Engineer: The target is the pyruvate carboxyltransferase domain of Xylella fastidiosa 2-isopropylmalate synthase: IRIFDTTLRDGEQSPGCSMPAQQKLVMARALDALGVDIIETGFPASSQSDYEAMTLIARELRRPTLAVLSRCLQADIETSARALESATKPRLHVFLSTSPLHREHKLRMSKEQVLESVHKHVSLSRTLIDDVEFSAEDATRTEEDFLIEVTRVAIAAGATTINLPDTVGFSTPEEIRNMFTRVIANVEGANKVIFSAHCHDDLGLAVANSLAAIEGGARQIECTINGIGERAGNCALEELTMVLKVRNAFYNIDTSIHTSRIV

The starting nanobody, numbered sequentially, is: QVQLVESGGALVQPGGSLRLSCAASGFTIRGYMISWYRQAPGKEREWVAAIIAAFDITSYEDSVKGRFTISRDDARNTVYLQMNSLKPEDTAVYYCARNVFEGGRFTNYWGQGTQVTVSS

The two are predicted to dock like this:
């Protein structure tokens, strides 16, 4: 299982609370020492600070995959690729909303326009970086047949990881497991990519939902570590990894996390 | 009841040395990132150095690298900043801070500061 940590990106959500590049580097080195597989460092197109932080981290860390988030916009993707220029293991992480509410009110795009944008921007990303993750934002509120179609298009365009998030955090474990099982079963090429889950903790279910995603076929989990031992608004990395360790006989899945450094 | 108390600020000649202390209470420093910041008169507060004790990881702002060393004493729950080869431009109020990510937000818990003056 791949542990994808988003702490450095999520920490930029409050105005006036931005983390300087050097402080992001300190946290990135701690996440690396913990054994995290993928570190998402920021959103470079939205912030010069995130761009600077990514550049600094890329020069210093060699072991983990370093990811940056990007909208499905050509200029944003190109900026993100430049931020990853010095990274040993770069990943572009592109996203687009797929739910009917977001299509109608946020994007003002038809289903066909969403599919065209996904194909275009995943394809562009793949010309720049070999490791491309696509996220279907608000996946749990997206029509199943459309989610399958978007996933198929993203894989055909060259995505190497498909993330199906529960953006609002209202899903039950059974719903999450079923979503992954059904999408993976109905998408040609699903066995050639890694499926990823990103579960919010609005109902206190983020860890349980992430475990359900693993049961449904997800092999990457996006999570955060918050104040070392503090609860996050996302799946808590430390809780997930301890469940997998303590219940290894049940799950039969390992991580690269050095759990002695958490507890 | 989180509390950080800085001490050790003084007047020193250029080229001198000084050691600042940040005594923490209400939490264990080993579990957090602790940073030093400084603020010169009329300027914005700037980051100087950080330590994450649990991982033995330190980092420094470029202008102090090689001159300043951040360290800790877990038994005394205290973080230190050893400042060598001090320059007039190092004159500032020095603050320590607990840097925390909570609920998707980055926040700081600040001490009250200690004055360092480097006079020619």
């Amino acid at each position: 299982i791949r542990i994808f940590d988003t702490t450095l990106r999520d920490g930029e959500q409050s105005p006036g609370c931005s983390m300087p590049a050097q402080q992001k580097l300190v946290m990135a080195r701690a996440l690396d020492a913990l054994g995290v597989d993928i570190i998402e460092t920021g959103f470079p197109a939205s912030s010069q600070s995130d761009y600077e932080a990514m550049t600094l981290i890329a020069r210093e860390l060699r072991r983990p995959t370093l990811a940056v988030l990007s909208r499905c916009l050509q200029a944003d993707i190109e900026t993100s690729a430049r931020a990853l220029e010095s990274a040993t293991k770069p990943r572009l992480h592109v996203f687009l909303s797929t739910s009917p509410l977001h299509r109608e009110h946020k994007l003002r795009m038809s289903k066909e326009q969403v599919l065209e944008s996904v194909h275009k921007h995943v394809s562009l990303s793949r010309t720049l970086i070999d490791d491309v993750e696509f996220s279907a934002e608000d996946a749990t509120r997206t029509e199943e047949d459309f989610l399958i179609e978007v996933t198929r298009v993203a894989i055909a365009a060259g995505a190497t990881t498909i993330n199906l998030p529960d953006t609002v955090g209202f899903s039950t474990p059974e719903e999450i497991r079923n979503m992954f099982t059904r999408v993976i079963a109905n998408v040609e090429g699903a066995n050639k990519v890694i499926f990823s889950a990103h579960c919010h903790d609005d109902l206190g279910l983020a860890v349980a939902n992430s475990l359900a995603a693993i049961e449904g076929g997800a092999r990457q989990i996006e999570c955060t570590i918050n104040g070392i031992g503090e609860r996050a608004g996302n799946c808590a990395l430390e809780e997930l990894t301890m469940v997998l360790k303590v219940r290894n006989a049940f799950y039969n899945i390992d991580t690269s996390i050095h759990t002695s450094r958490i507890v | 009841q989180v509390q950080l108390v800085e001490s050790g600020g003084a007047l020193v000649q250029p080229g001198g040395s000084l050691r600042l202390s940040c005594a923490a209470s209400g939490f264990t420093i080993r579990g957090y990132m602790i940073s030093w910041y400084r603020q010169a008169p009329g300027k914005e507060r700037e980051w100087v150095a950080a330590i994450i004790a649990a991982f033995d990881i330190t980092s420094y702002e470029d202008s102090v690298k090689g001159r300043f060393t951040i360290s800790r004493d877990d038994a005394r729950n205290t973080v230190y900043l050893q400042m060598n080869s001090l320059k007039p431009e190092d004159t500032a109020v020095y603050y320590c801070a607990r840097n925390v990510f909570e609920g998707g937000r980055f926040t700081n818990y600040w001490g009250q500061g200690t004055q360092v003056t480097v006079s020619s």

Analyst: Every structure and outcome here comes from computational prediction, with no lab measurement behind it.

Engineer: Are the binder replacements S59W in CDR2 and G104T in CDR3 likely to strengthen binding?

Analyst: The starting design has no reliable placement on the target, so the old residues have no known partners. The pair probably weakens binding. The variant also lacks a settled pose, so contacts can't explain the loss. The start remains the template, our best design so far.

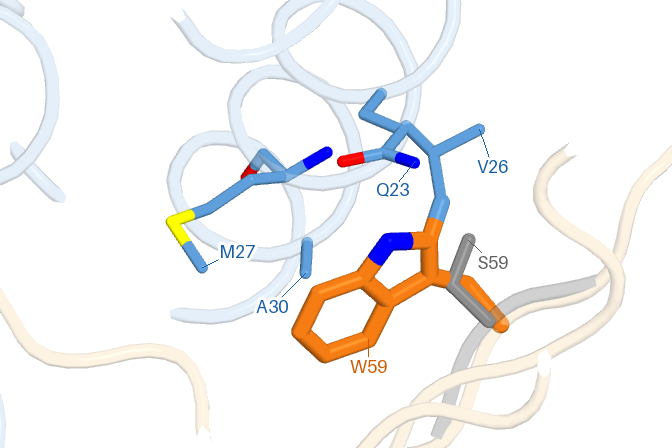
S59W, with the old binder laid onto the new pose, the old side chain gray, the new one orange, and target Q23, V26, M27 and A30 blue. Each close-up shows one of several predicted models, with close polar atoms joined by dashes; some don't hold up in repeat predictions, and the text doesn't count them.

Engineer: Where does a variant with G31N in CDR1 and F101R in CDR3 stand against the template?

Analyst: Neither old residue has dependable contacts. The variant is predicted to fall behind. Its placement is also uncertain, leaving no structural explanation.

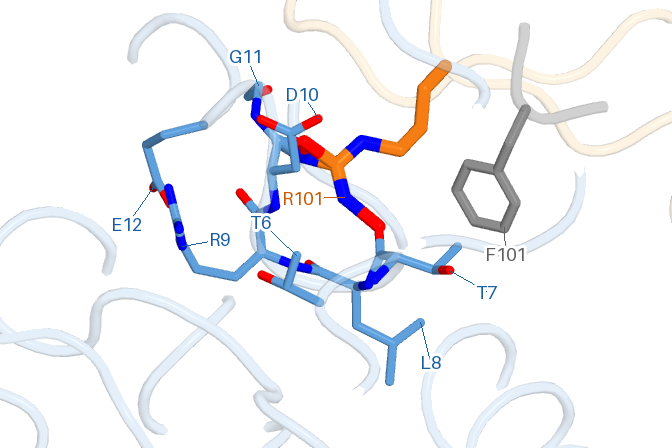
F101R, shown with target residues T6 through E12.

Engineer: Does I52F in CDR2 reduce the binder's hold?

Analyst: I52 has no partner that can be trusted. The predicted hold becomes firmer, and this variant becomes the template. A credible pose emerges, with binder F52 against target V26 and A30 on a helix and I228 in a loop. The broad aromatic ring likely covers this hydrophobic patch better than isoleucine can.

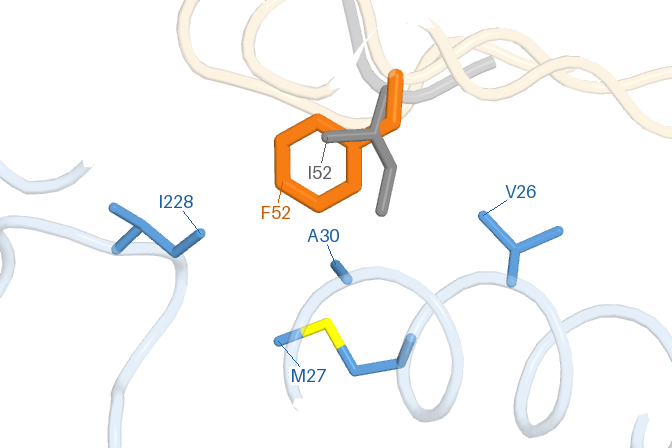
I52F, shown with target V26, M27, A30 and I228.

Engineer: How would you describe the impact of S59R with F106H?

Analyst: Binder S59 grazes target Q22, V26 and R29, while F106 in CDR3 rests against target Q23. The predicted impact is strongly negative, and the pose becomes unreliable. Arginine might be repelled by target R29, or histidine might be too polar to stand in for phenylalanine, but the effects can't be separated.

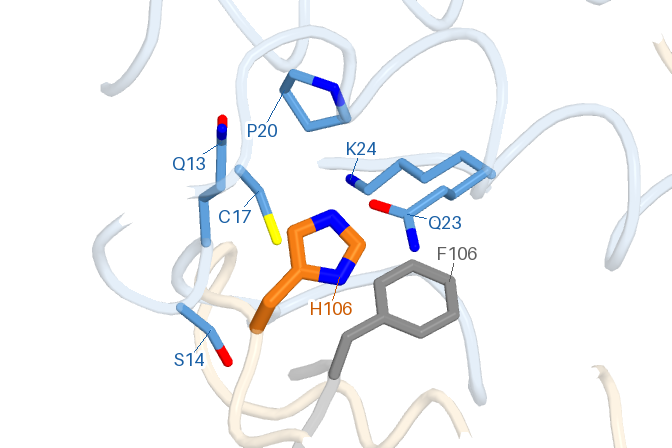
F106H, with the variant laid onto the earlier design's pose beside target C17, P20, Q23 and K24.

Engineer: Is a variant with R105S and N108Q, both in CDR3, a stronger binder than the template?

Analyst: Binder R105 lies against target E12, and N108 just brushes target C17 and Q23. The variant is predicted to be much weaker, with no dependable placement. Losing a long, positive side chain beside an acidic residue may matter, though neither replacement is tested alone.

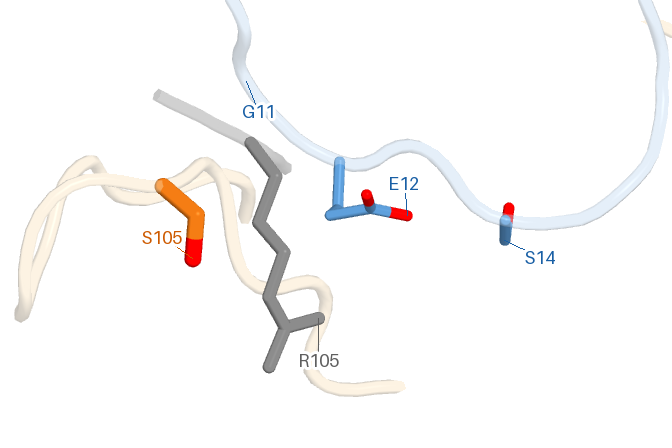
R105S, shown with target G11, E12 and S14.

Engineer: Is a variant with A54R in CDR2 and G103N in CDR3 worse at binding?

Analyst: Neither old residue makes steady contact with the target. Predicted binding is about equivalent, so the template stays. Binder R54 hydrogen-bonds to the backbone of target I262, and N103 skims target R231. These polar contacts may only repay the cost of displacing water.

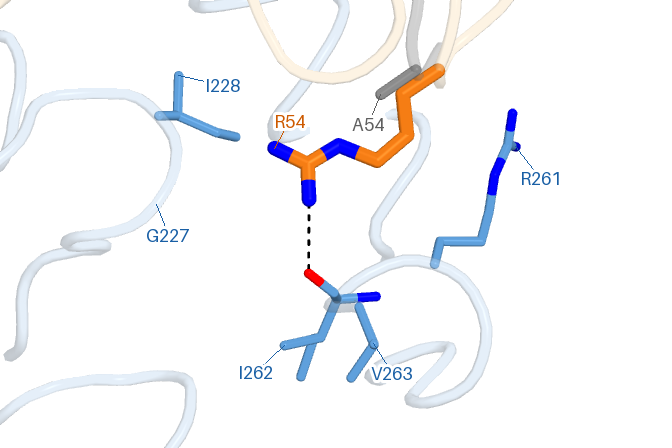
A54R, shown with target I228, R261, I262 and V263.

Engineer: Is A54R paired with N99L in CDR3 likely to strengthen binding?

Analyst: Binder A54 has no steady partner, and N99 only grazes target Q23. Yes, stronger binding is predicted, and both replacements enter the template. L99 packs against target M19, while R54 lies on target R261 and bonds to the I262 backbone. Elsewhere, binder M33 gains contact with target M27, binder F106 reaches target T7, and binder E102 is no longer close to the like-charged target E230. Leucine plausibly suits the nonpolar methionine better than asparagine does, but no variant isolates its contribution.

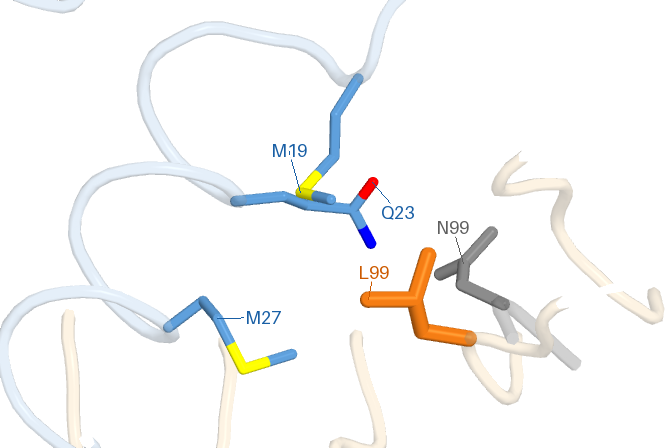
N99L, shown with target M19, Q23 and M27.

Engineer: Where does M33G in CDR1, together with F101M, leave the binder?

Analyst: Binder M33 sits against target Q23, V26 and M27, and F101 against target G11 and I228. The variant is predicted to land far behind the template, without a trustworthy pose. Removing one side chain and an aromatic ring probably strips packing from both helix and loop, though either could dominate.

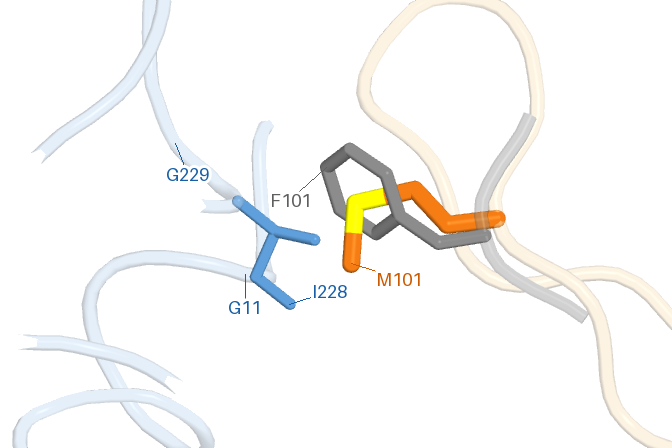
F101M, with the variant laid onto the earlier design's pose beside target G11, I228 and G229.

Engineer: Do M33I and G104Y reduce the hold?

Analyst: M33 has those same helix contacts, and binder G104 lightly touches target G11 and Q13. Yes, the predicted hold is reduced. I33 keeps target V26 and M27 but loses Q23, and binder F52 loses target M27. Y104 lies along target G229, E230 and R231, hydrogen-bonding to the R231 backbone and, through its own backbone, to target S14. Poorer helix packing may outweigh the new contacts, or tyrosine may shift the binder unfavorably.

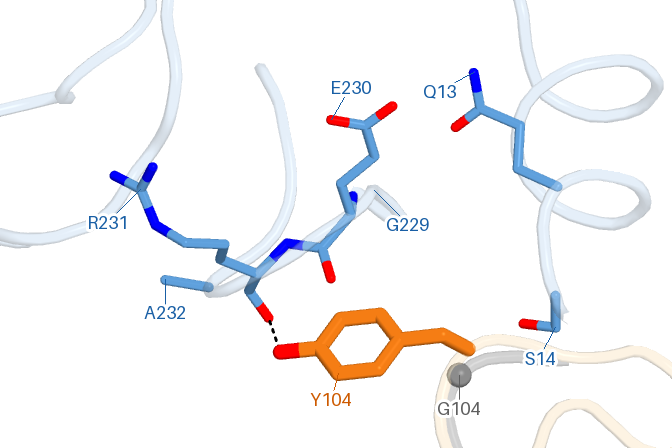
G104Y, shown with target S14, G229, E230 and R231.

Engineer: What is the impact of F52I, restoring the original residue?

Analyst: Binder F52 now covers target V26, M27 and A30. The predicted impact is sharply negative. I52 reaches only V26, which binder A50 now also contacts. The smaller, branched side chain apparently can't span the patch.

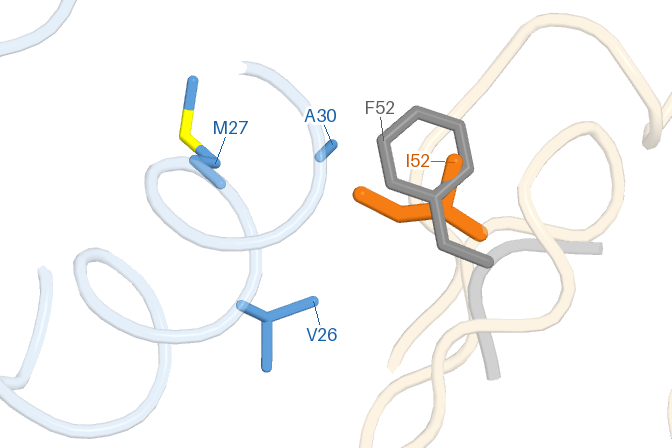
F52I, shown with target V26, M27 and A30.

Engineer: Does S35R in CDR1 make a stronger binder?

Analyst: Binder S35 hydrogen-bonds to target Q23. No, predicted binding is far weaker, and the binder has no convincing placement. Arginine is probably too large for a spot where a small hydroxyl fits.

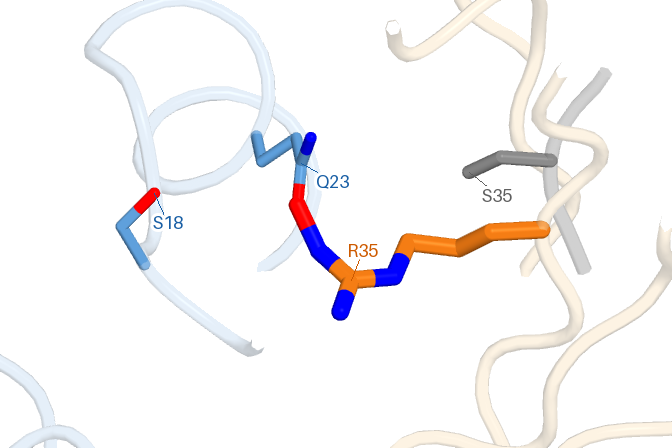
S35R, shown with target S18 and Q23.

Engineer: Is a variant with R105I and N108Q worse at binding than the template?

Analyst: Here binder R105 only skims target G11 and C17, and N108 skims target Q23. No, it is predicted to be better, and both replacements carry forward. I105 rests on target S14, while Q108 meets target C17 and hydrogen-bonds to Q23. The gain comes despite binder E102 again approaching target E230. Glutamine's extra reach and isoleucine's compact bulk may both help. N108Q fares badly alongside R105S on an earlier template, so any benefit may depend on its surroundings.

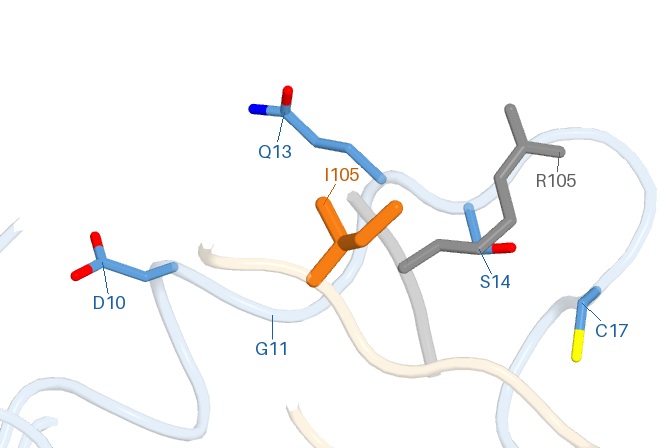
R105I, shown with target G11, Q13, S14 and C17.

Engineer: Is G104Q likely to strengthen binding?

Analyst: Binder G104 makes glancing contact with target D10, G11, A232 and G233. No, the prediction is roughly neutral, and glycine stays. Q104 lies against target G233, hydrogen-bonds to N234 and forms a backbone-to-backbone bond with E12. The cost of ordering and desolvating glutamine may cancel those gains.

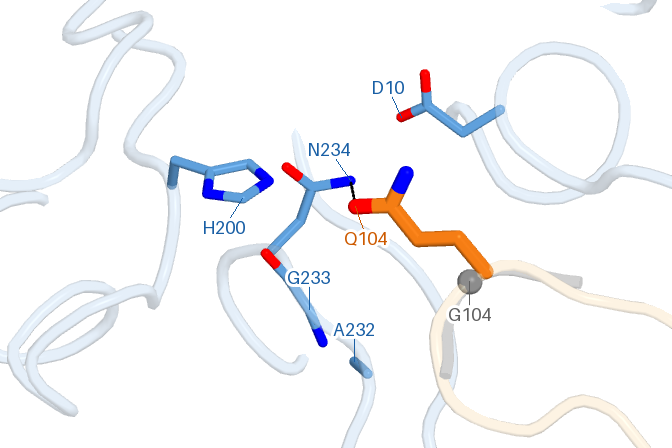
G104Q, shown with target D10, A232, G233 and N234.

Engineer: Where does F52I stand when made on this template?

Analyst: Binder F52 still spans target V26, M27 and A30. The variant is predicted to fall far behind. I52 keeps only V26, and binder L99 loses target Q23. The CDR3 replacements don't seem to make the ring dispensable.

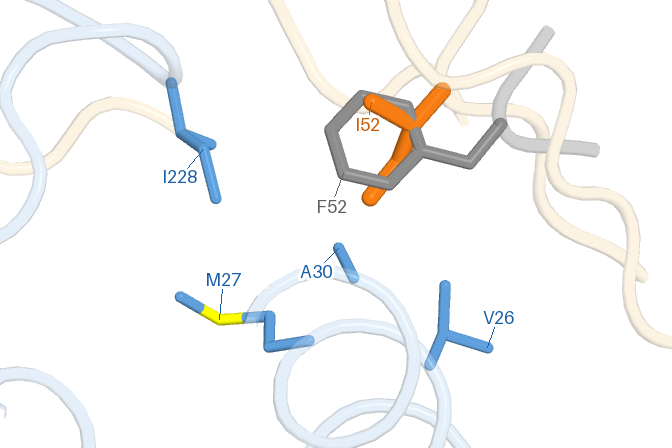
F52I, shown with target V26, M27, A30 and I228.

Engineer: Which design is best overall?

Analyst: The one carrying I52F, A54R, N99L, R105I and N108Q. It is predicted to bind far better than the start, with moderate confidence in the modelled interface. Its sequence is: QVQLVESGGALVQPGGSLRLSCAASGFTIRGYMISWYRQAPGKEREWVAAIFARFDITSYEDSVKGRFTISRDDARNTVYLQMNSLKPEDTAVYYCARLVFEGGIFTQYWGQGTQVTVSS

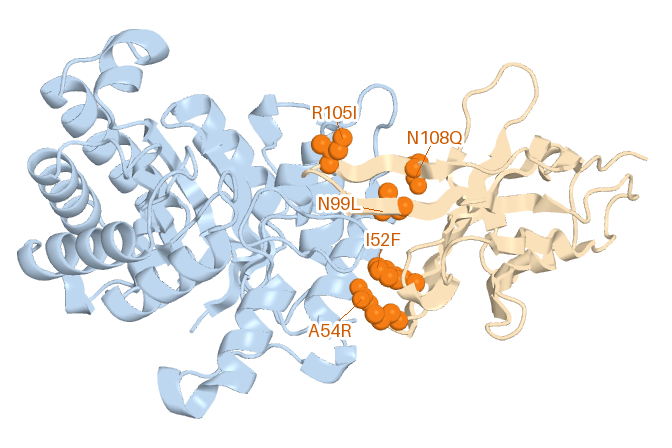
The whole final complex, with the target pale blue, the binder pale orange, and side chains that differ from the start as orange spheres.

Engineer: What does this target want from a binder?

Analyst: The predictions favor hydrophobic cover over target V26, M27 and A30. Phenylalanine at binder position 52 has the clearest support, with binder M33, F55 and I57 sharing that helix. Binder L99, F101 and F106 extend the nonpolar packing across target M19, T7, G11 and I228, and binder I105 meets target S14.

Around target Q23, they favor uncharged hydrogen-bonding partners: a small serine at binder position 35, framework Y37 and Q108. Binder R54 is carried along but has no clear contact in the final pose.

They argue against isoleucine at binder position 52 and arginine at 35. Paired replacements also caution, less directly, against trimming M33 or giving up F101 or F106. At binder position 104, no variant improves on glycine, even with added hydrogen bonds, so extra contacts alone are a poor guide to predicted binding.